# Reading an interface one mutation at a time: a nanobody against a helix-turn-helix protein

The target is a putative helix-turn-helix domain protein; domains of this family commonly bind DNA. The binder is a nanobody, a single antibody domain that makes most of its contacts through three loops, CDR1 to CDR3. Every structure and every outcome here is computed; nothing was measured in a lab.

Target sequence: MDMNNISPQSKRIRELRIELQLSQEDFAERLKLKRNTISLIENGKRNASNRTLKDICDAWSVSYDWLANGIGNMFCAKDTDKEFAQLIGKLSKTENELERELILKMFKLNKKYLALFNNMLDSLLEIEE

Starting nanobody: QVQLQESGGGLVQPGGSLRLSCAASGSISSLNSVGWYRQDPGKGRELVALIRSGEYPYYAGSVKGRFTISRDNAKNTVYLEMSSLKPEDTAVYYCNAFRWPDDDTYENFWGQGTQVTVSS

Backbone model:
């Protein structure tokens, strides 16, 4: 085993970039980094910071567990499925009774009114933006 | 070694649907990933969707929720189901396949492209 060589994490970063068909320059640009920084990370001469790992995951929907530790799939499940699962976890711990009531009422709504409610929520979200 | 042939492109109205197919002449099960890219005239190719064997697909933000990539290893075919099409989806769509024979080398295969036109 070559003890001075590239860590498995650095190899996964290179694997990701190559499978995305990106040059080191284009990959770096998306992450607001210099090409040389990506080269050093891929060659094992620099460790990717936790922020860089997070930025990679956000940019291409990469699984942090896969990127950092080689566990599981390269890409996450659908963003909406992942966001839904996180919200369900958050809701199980919330003390906000209104949030819980709204979710319960949503599941009880007639399908016709559920679609109307969803349209109303879309409009409200646009106003906040 | 692997040859890719796209089909299913064409002219469609906004809001419409198309199904692109990419037939491979070699075993698709030996490919690490397959994907679809698209290109407007005078611009670089944009990754649309990528799927690795047995894994969740990646989708570009501009197509999430509207496009679905799948692979059928038995038919050696990759599909891109496109729905809710917009004029900005107009492009030549290229099938791509990718293989890692070992840690340091990779093989990259491209189709010839199929035109998708969404008329406004």
């Amino acid at each position: 085993m070559d003890m001075n060589n590239i860590s498995p994490q650095s190899k996964r970063i290179r694997e990701l970039r190559i499978e995305l068909q990106l040059s080191q320059e284009d990959f770096a640009e998306r992450l607001k980094l210099k090409r040389n920084t990506i080269s050093l990370i891929e060659n094992g001469k620099r460790n990717a910071s936790n922020r860089t790992l997070k930025d990679i995951c956000d940019a291409w929907s990469v699984s942090y567990d896969w990127l950092a530790n080689g566990i599981g799939n390269m890409f996450c499940a659908k963003d909406t499925d992942k966001e839904f699962a996180q919200l369900i976890g958050k809701l199980s711990k919330t003390e906000n009774e209104l949030e819980r009531e709204l979710i319960l009422k949503m599941f009880k709504l007639n399908k016709k009114y559920l679609a109307l409610f969803n349209n109303m929520l879309d409009s409200l979200l646009e106003i906040e933006e | 070694q692997v040859q890719l042939q796209e089909s299913g492109g064409g002219l469609v109205q906004p809001g419409g649907s198309l199904r692109l197919s990419c037939a491979a002449s070699g075993s698709i099960s030996s490919l690490n990933s397959v994907g679809w890219y698209r290109q407007d005239p005078g611009k670089g190719r944009e990754l649309v969707a990528l799927i690795r064997s047995g894994e969740y697909p990646y989708y570009a933000g501009s197509v999430k929720g509207r496009f679905t990539i799948s692979r059928d290893n038995a038919k050696n075919t990759v599909y891109l189901e496109m729905s809710s099409l917009k004029p900005e989806d107009t492009a030549v769509y290229y099938c791509n396949a990718f293989r890692w024979p070992d840690d340091d080398t990779y093989e990259n295969f491209w189709g010839q492209g199929t035109q998708v036109t969404v008329s406004s």

Residues are numbered sequentially along each chain, not by an antibody scheme.

In the starting model, the nanobody's CDR2 and CDR3 do most of the work. R52 in CDR2 forms salt bridges with the target's E15 and E19, while its neighbors L50, E55, Y56 and Y58 line up against the target's W60 and the loop from N73 to A77. In CDR3, F98, W100 and Y106 lie against the target's helix residue I18, and N108 hydrogen-bonds to the target's Q21. S33 in CDR1 adds a hydrogen bond to the target's E19.

Each round mutates the current lead, and a variant takes over only if it scores above it.

## Round 1: R52->K and F98->Y

With R52->K in CDR2 and F98->Y in CDR3, the variant scores far below the starting design, which remains the current lead. R52 had bridged the target's E15 and E19, and F98 had rested on the target's I18 and E19. The model no longer places the variant dependably, so its new contacts can't be read. Lysine keeps the positive charge but has fewer hydrogen-bonding groups than arginine, which may matter here. Tyrosine's added hydroxyl could be at fault too.

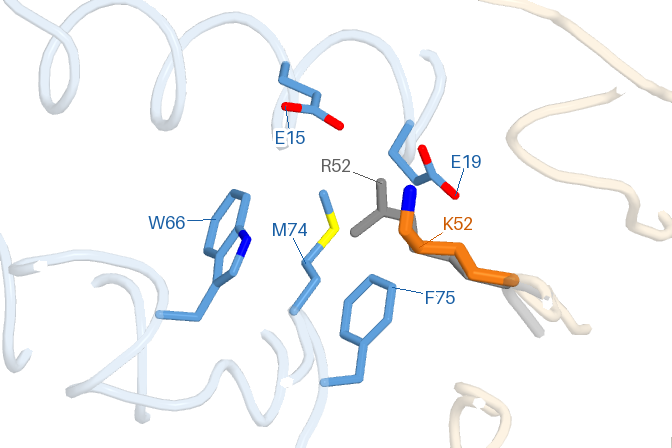
Binder mutation R52->K near the target's E15, E19 and M74, with the old side chain in gray, the new one in orange and the target's residues in blue. Dashes in these pictures mark polar contacts in a single prediction; the description keeps to bonds found in a majority of the models.

## Round 2: V34->M, E55->Q and F98->L

V34->M in CDR1, E55->Q in CDR2 and F98->L in CDR3 together score far above the current lead, and the variant replaces it. L98 still covers the target's I18 and E19. Q55 still touches the target's N73 and hydrogen-bonds to the backbone of M74, now without a negative charge. Position 34 has no steady target contact before or after. Leucine may simply fit better against I18, as it is nonpolar but smaller than phenylalanine, though the three mutations can't be separated.

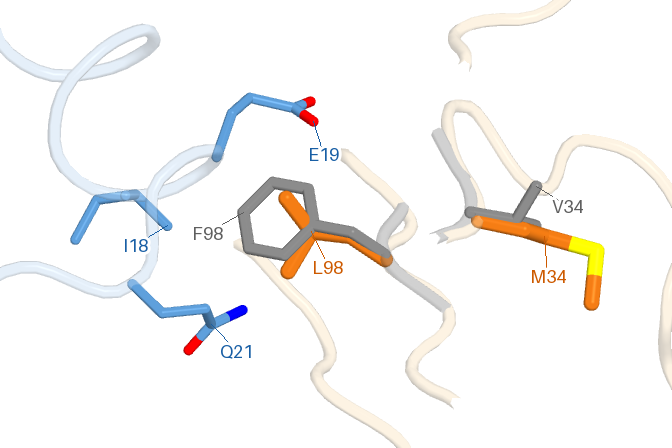
Binder mutations F98->L and V34->M, shown with the target's I18, E19 and Q21.

## Round 3: Y59->R, L98->F and D104->T

Y59->R in CDR2, with L98->F and D104->T in CDR3, scores below the current lead, which stays. F98 meets the same two target residues as L98 did, I18 and E19. T104 keeps its backbone hydrogen bond to the target's R14 and gains a contact with M3, while position 59 touches nothing steadily in either form. One possible reason is that T104 gives up a negative charge close to the target's positive R14.

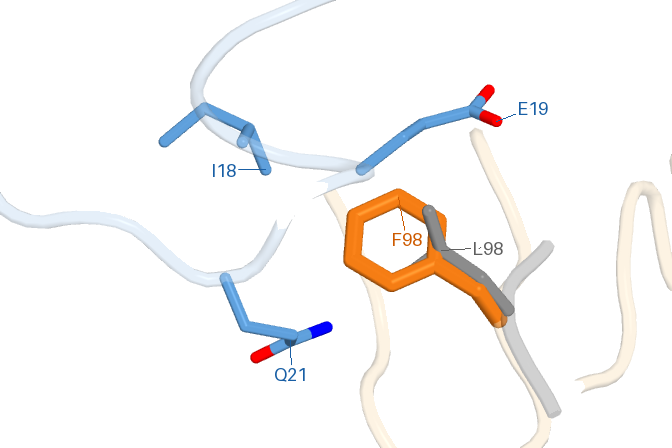
Binder mutation L98->F against the target's I18, E19 and Q21.

## Round 4: L31->F and D102->S

L31->F in CDR1 and D102->S in CDR3 score level with the current lead, so the lead is kept. Neither position has a steady target contact, before or after. Elsewhere, the binder's Y56 loses a backbone hydrogen bond to the target's N73, and D103 no longer rests on the target's K11. Those losses seem to cost little in the prediction.

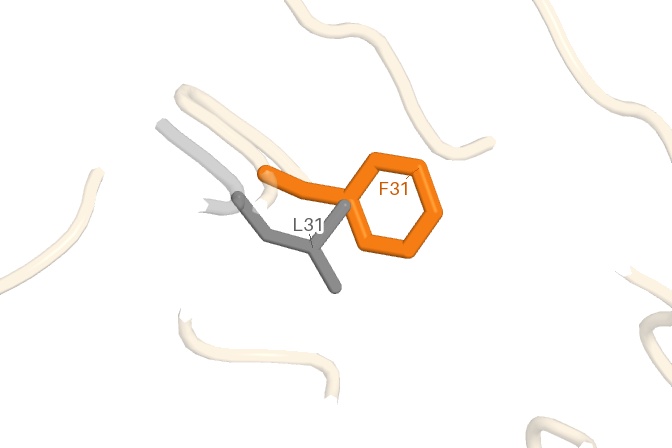
Binder mutation L31->F, with no target residue close enough to be drawn.

## Round 5: Y56->I, Y58->D and L98->Y

Y56->I and Y58->D in CDR2, plus L98->Y in CDR3, score far below the current lead, which is unchanged. In the lead, Y56 lies against the target's N73, C76 and A77, Y58 against W60 and F75, and L98 against I18 and E19. The variant has no reliable placement. A likely contributor is D58, which would put a negative charge where an aromatic ring had met two aromatic target residues.

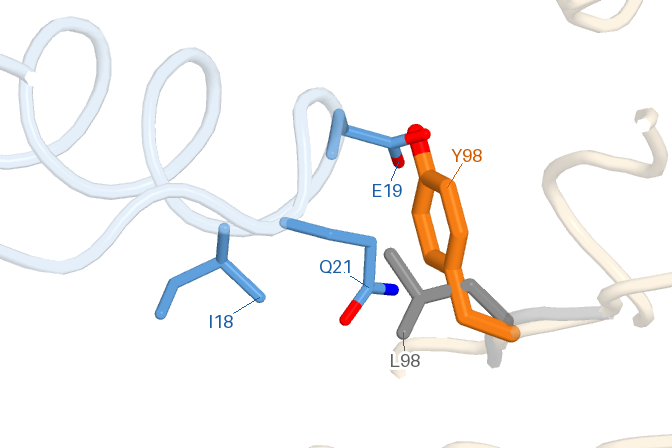
Binder mutation L98->Y laid onto the earlier design's pose, near the target's I18, E19 and Q21.

## Round 6: N32->D, S53->T and Q55->E

N32->D in CDR1, with S53->T and Q55->E in CDR2, scores below the current lead, which carries on. N32 had made only slight contact with the target's E19, and D32 makes none that lasts; two negative charges would tend to repel, which may explain part of the drop. E55 keeps both of Q55's contacts, with the target's N73 and the backbone of M74. Position 53 touches nothing steadily in either form.

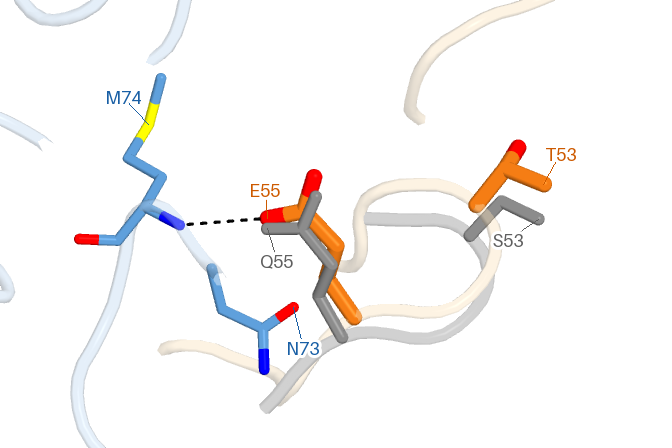
Binder mutations Q55->E and S53->T beside the target's N73 and M74.

## Round 7: Y56->I and Y106->K

Y56->I in CDR2 and Y106->K in CDR3 score about the same as the current lead, which keeps its place. I56 holds on to the target's N73 and C76 and picks up F75, but loses A77 and the backbone hydrogen bond to N73. K106 only grazes the target's I18, where Y106 had lain firmly, and also brushes Q21. Gains and losses seem to balance, perhaps because isoleucine still offers a nonpolar surface at position 56.

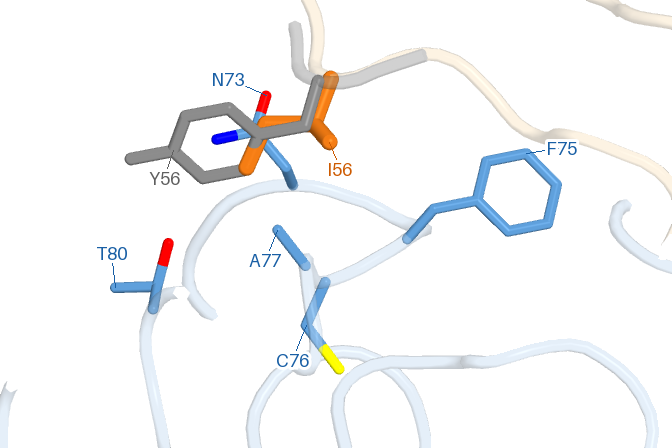
Binder mutation Y56->I near the target's N73, F75, C76 and A77.

## Round 8: Q55->E, Y58->F and N108->T

Q55->E and Y58->F in CDR2, with N108->T in CDR3, also score level with the current lead, and the lead stands. All three positions keep their target contacts: E55 with N73 and M74, F58 with W60 and F75, and T108 through its hydrogen bond to Q21. Y58->F removes a hydroxyl but leaves the aromatic ring, which is probably what counts beside the target's W60 and F75.

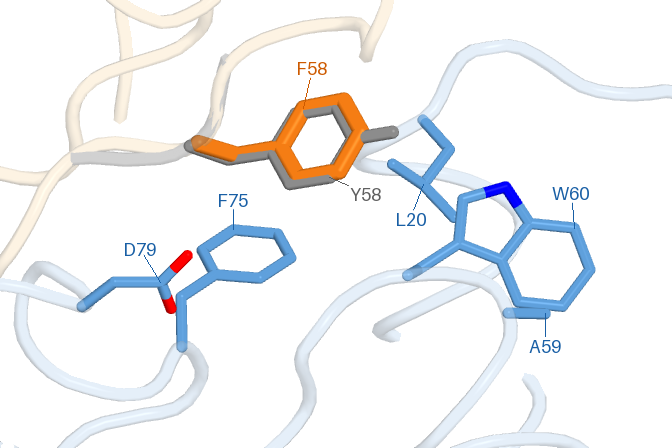
Binder mutation Y58->F facing the target's W60 and F75.

## Round 9: L50->P, Y59->F and L98->R

L50->P and Y59->F in CDR2, plus L98->R in CDR3, score far below the current lead, which remains. R98 gains a salt bridge with the target's E19 and a hydrogen bond to the backbone of I18. Against that, P50 loses the target's F75, and the binder's W100 loses its hydrogen bond to E19. Position 59 again has no steady contact. The new charge pairing apparently doesn't repay the loss of nonpolar contact.

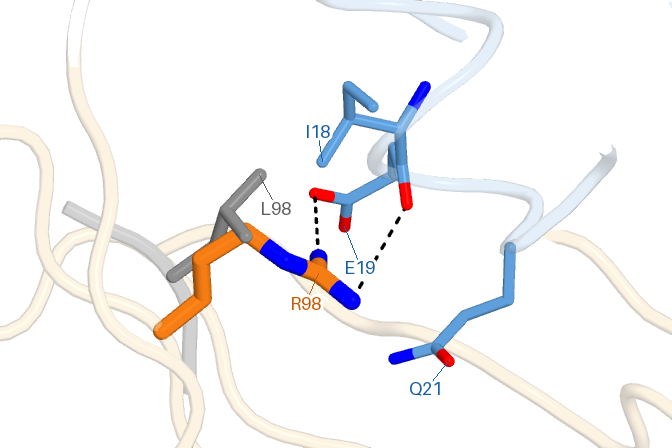
Binder mutation L98->R beside the target's I18, E19 and Q21.

## Round 10: R52->K, Y58->L and Y59->N

All in CDR2, R52->K, Y58->L and Y59->N score far below the current lead, which is retained. R52 had bridged the target's E15 and E19, and Y58 had covered W60 and F75. Again the model finds no dependable placement. L58 is nonpolar but not aromatic, and K52 makes its second appearance in a variant that loses its placement, so either could be responsible.

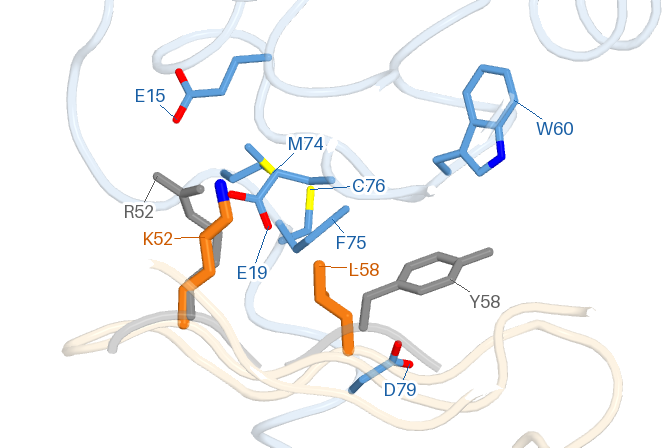
Binder mutations R52->K and Y58->L laid onto the earlier design's pose, near the target's E15, E19, W60 and F75.

## Round 11: Y56->M, Y58->T and L98->V

Y56->M and Y58->T in CDR2, with L98->V in CDR3, score far below the current lead, so nothing carries forward. The predicted placement is lost here too. T58 and V98 are both smaller than the side chains they replace, which probably leaves less to cover the target's W60 and F75 at one position and I18 at the other. What M56 contributes can't be told from this round.

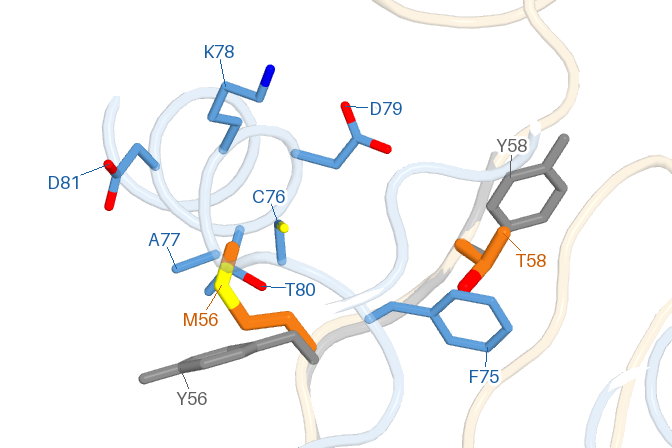
Binder mutations Y56->M and Y58->T laid onto the earlier design's pose, near the target's F75, C76 and A77.

## Round 12: Y56->F, Y58->K and D103->S

Y56->F and Y58->K in CDR2, plus D103->S in CDR3, score far below the current lead, which holds. D103 had formed a salt bridge with the target's K11, which serine cannot do. That same bridge was absent in round 7 at no clear cost, so K58 is the likelier problem: it swaps an aromatic ring for a charge beside W60 and F75. The variant has no trustworthy pose to check this against.

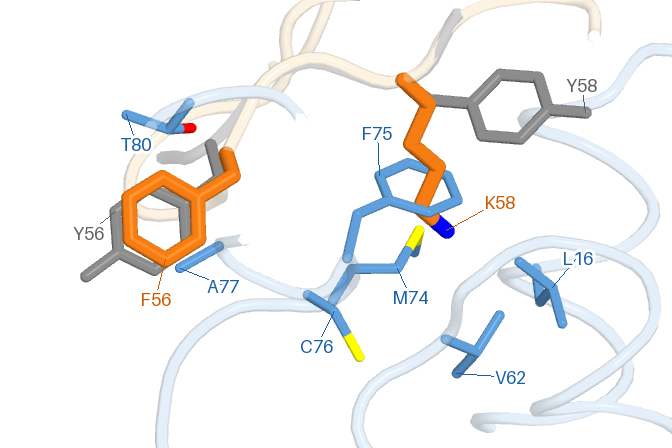
Binder mutations Y56->F and Y58->K laid onto the earlier design's pose, near the target's M74, F75, C76 and A77.

## Round 13: L31->F, Y56->M and P101->L

L31->F in CDR1, Y56->M in CDR2 and P101->L in CDR3 score above the current lead, and this variant takes over. The pose shifts. M56 keeps only the target's A77 from Y56's set of contacts, while the binder's R52 now reaches F75 and N96 reaches Q21. Positions 31 and 101 have no steady target contact. F31 made no difference in round 4, which points to M56, L101 or the pair, but the contacts don't settle which.

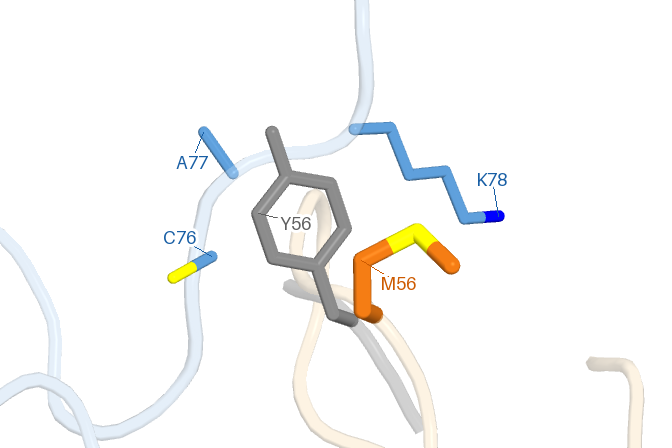
Binder mutation Y56->M near the target's C76, A77 and K78.

## Round 14: Q55->E, M56->Y and L101->P

Q55->E and M56->Y in CDR2, with L101->P in CDR3, score below the current lead, which is kept. Two of these undo mutations from round 13. Y56 regains the target's N73 and keeps A77, yet E55 loses the contact with F75 that Q55 had in the lead, and the binder's N96 lets go of Q21. A charged glutamate is probably less at ease than glutamine beside the nonpolar F75.

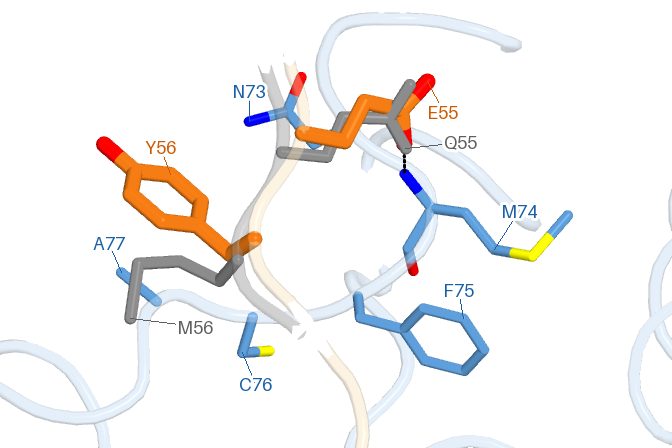
Binder mutations M56->Y and Q55->E near the target's N73, M74, F75 and A77.

## Round 15: L50->K, D103->S and Y106->M

L50->K in CDR2, with D103->S and Y106->M in CDR3, scores far below the current lead, which stays. L50 had rested on the target's F75, D103 had bridged K11, and Y106 had covered I18. No firm placement survives. K50 would set a charge against an aromatic target residue, a plausible cause, though the other two mutations may share it.

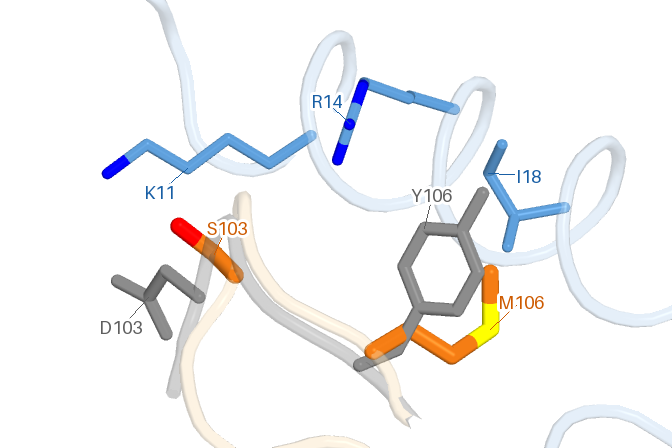
Binder mutations Y106->M and D103->S laid onto the earlier design's pose, near the target's K11, R14 and I18.

## Round 16: L50->F and N108->S

L50->F in CDR2 and N108->S in CDR3 score above the current lead, and the variant becomes the new lead. F50 keeps the target's F75 and adds E19 and L20, as expected of a larger nonpolar side chain. S108 preserves the hydrogen bond to the target's Q21. That makes F50 the likelier source of the gain, though the two were not tried apart.

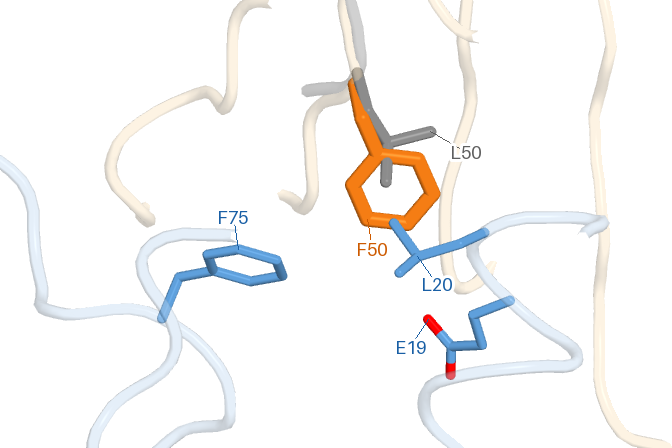
Binder mutation L50->F against the target's E19, L20 and F75.

## The final design

The round 16 variant is the overall best, and its predicted binding scores far above the starting design's. It carries eight mutations: L31->F, V34->M, L50->F, E55->Q, Y56->M, F98->L, P101->L and N108->S.

Final nanobody: QVQLQESGGGLVQPGGSLRLSCAASGSISSFNSMGWYRQDPGKGRELVAFIRSGQMPYYAGSVKGRFTISRDNAKNTVYLEMSSLKPEDTAVYYCNALRWLDDDTYESFWGQGTQVTVSS

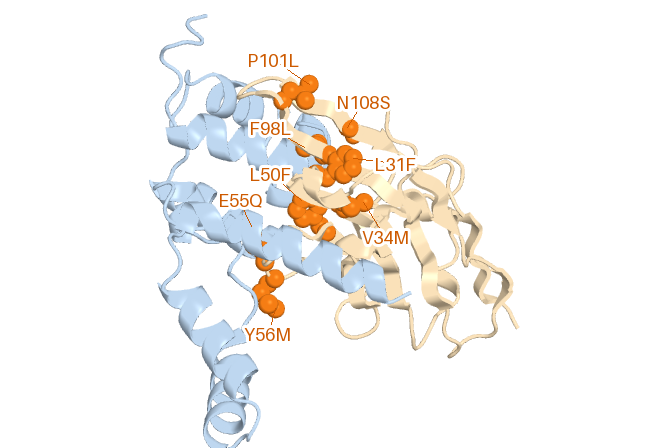
The whole final complex, with the target in pale blue, the binder in pale orange and the side chains that differ from the start as orange spheres.

## What this target wants from a binder

The predictions favor a binder that covers the target's nonpolar patches and answers its acidic helix with well-placed polar groups. At position 50, that means a large nonpolar side chain facing F75; proline and lysine both appeared in variants that fell far behind. Position 58 seems to need an aromatic ring by W60. Phenylalanine held level there, while aspartate, leucine, threonine and lysine all came with a lost placement, always alongside other mutations.

For the target's E19, the predictions favor arginine at position 52, since both variants with lysine lost their placement. S33 and W100 also hydrogen-bond to E19 in the final model, but neither was ever mutated. Leucine is the best-supported choice at 98, over I18: variants with phenylalanine, tyrosine, valine or arginine there all scored lower, again in company.

Position 108 wants a small polar side chain for Q21, and asparagine, threonine and serine all kept that bond. Glutamine looks a safer choice than glutamate at 55, as returning to glutamate never helped. Position 56 is more forgiving: isoleucine held level in one setting, and methionine is in the final design despite an earlier failure in other company.

The main things to avoid are charges at positions 50 and 58, and trading nonpolar cover at 98 for a salt bridge. Whether the final design binds at all remains a question for experiment.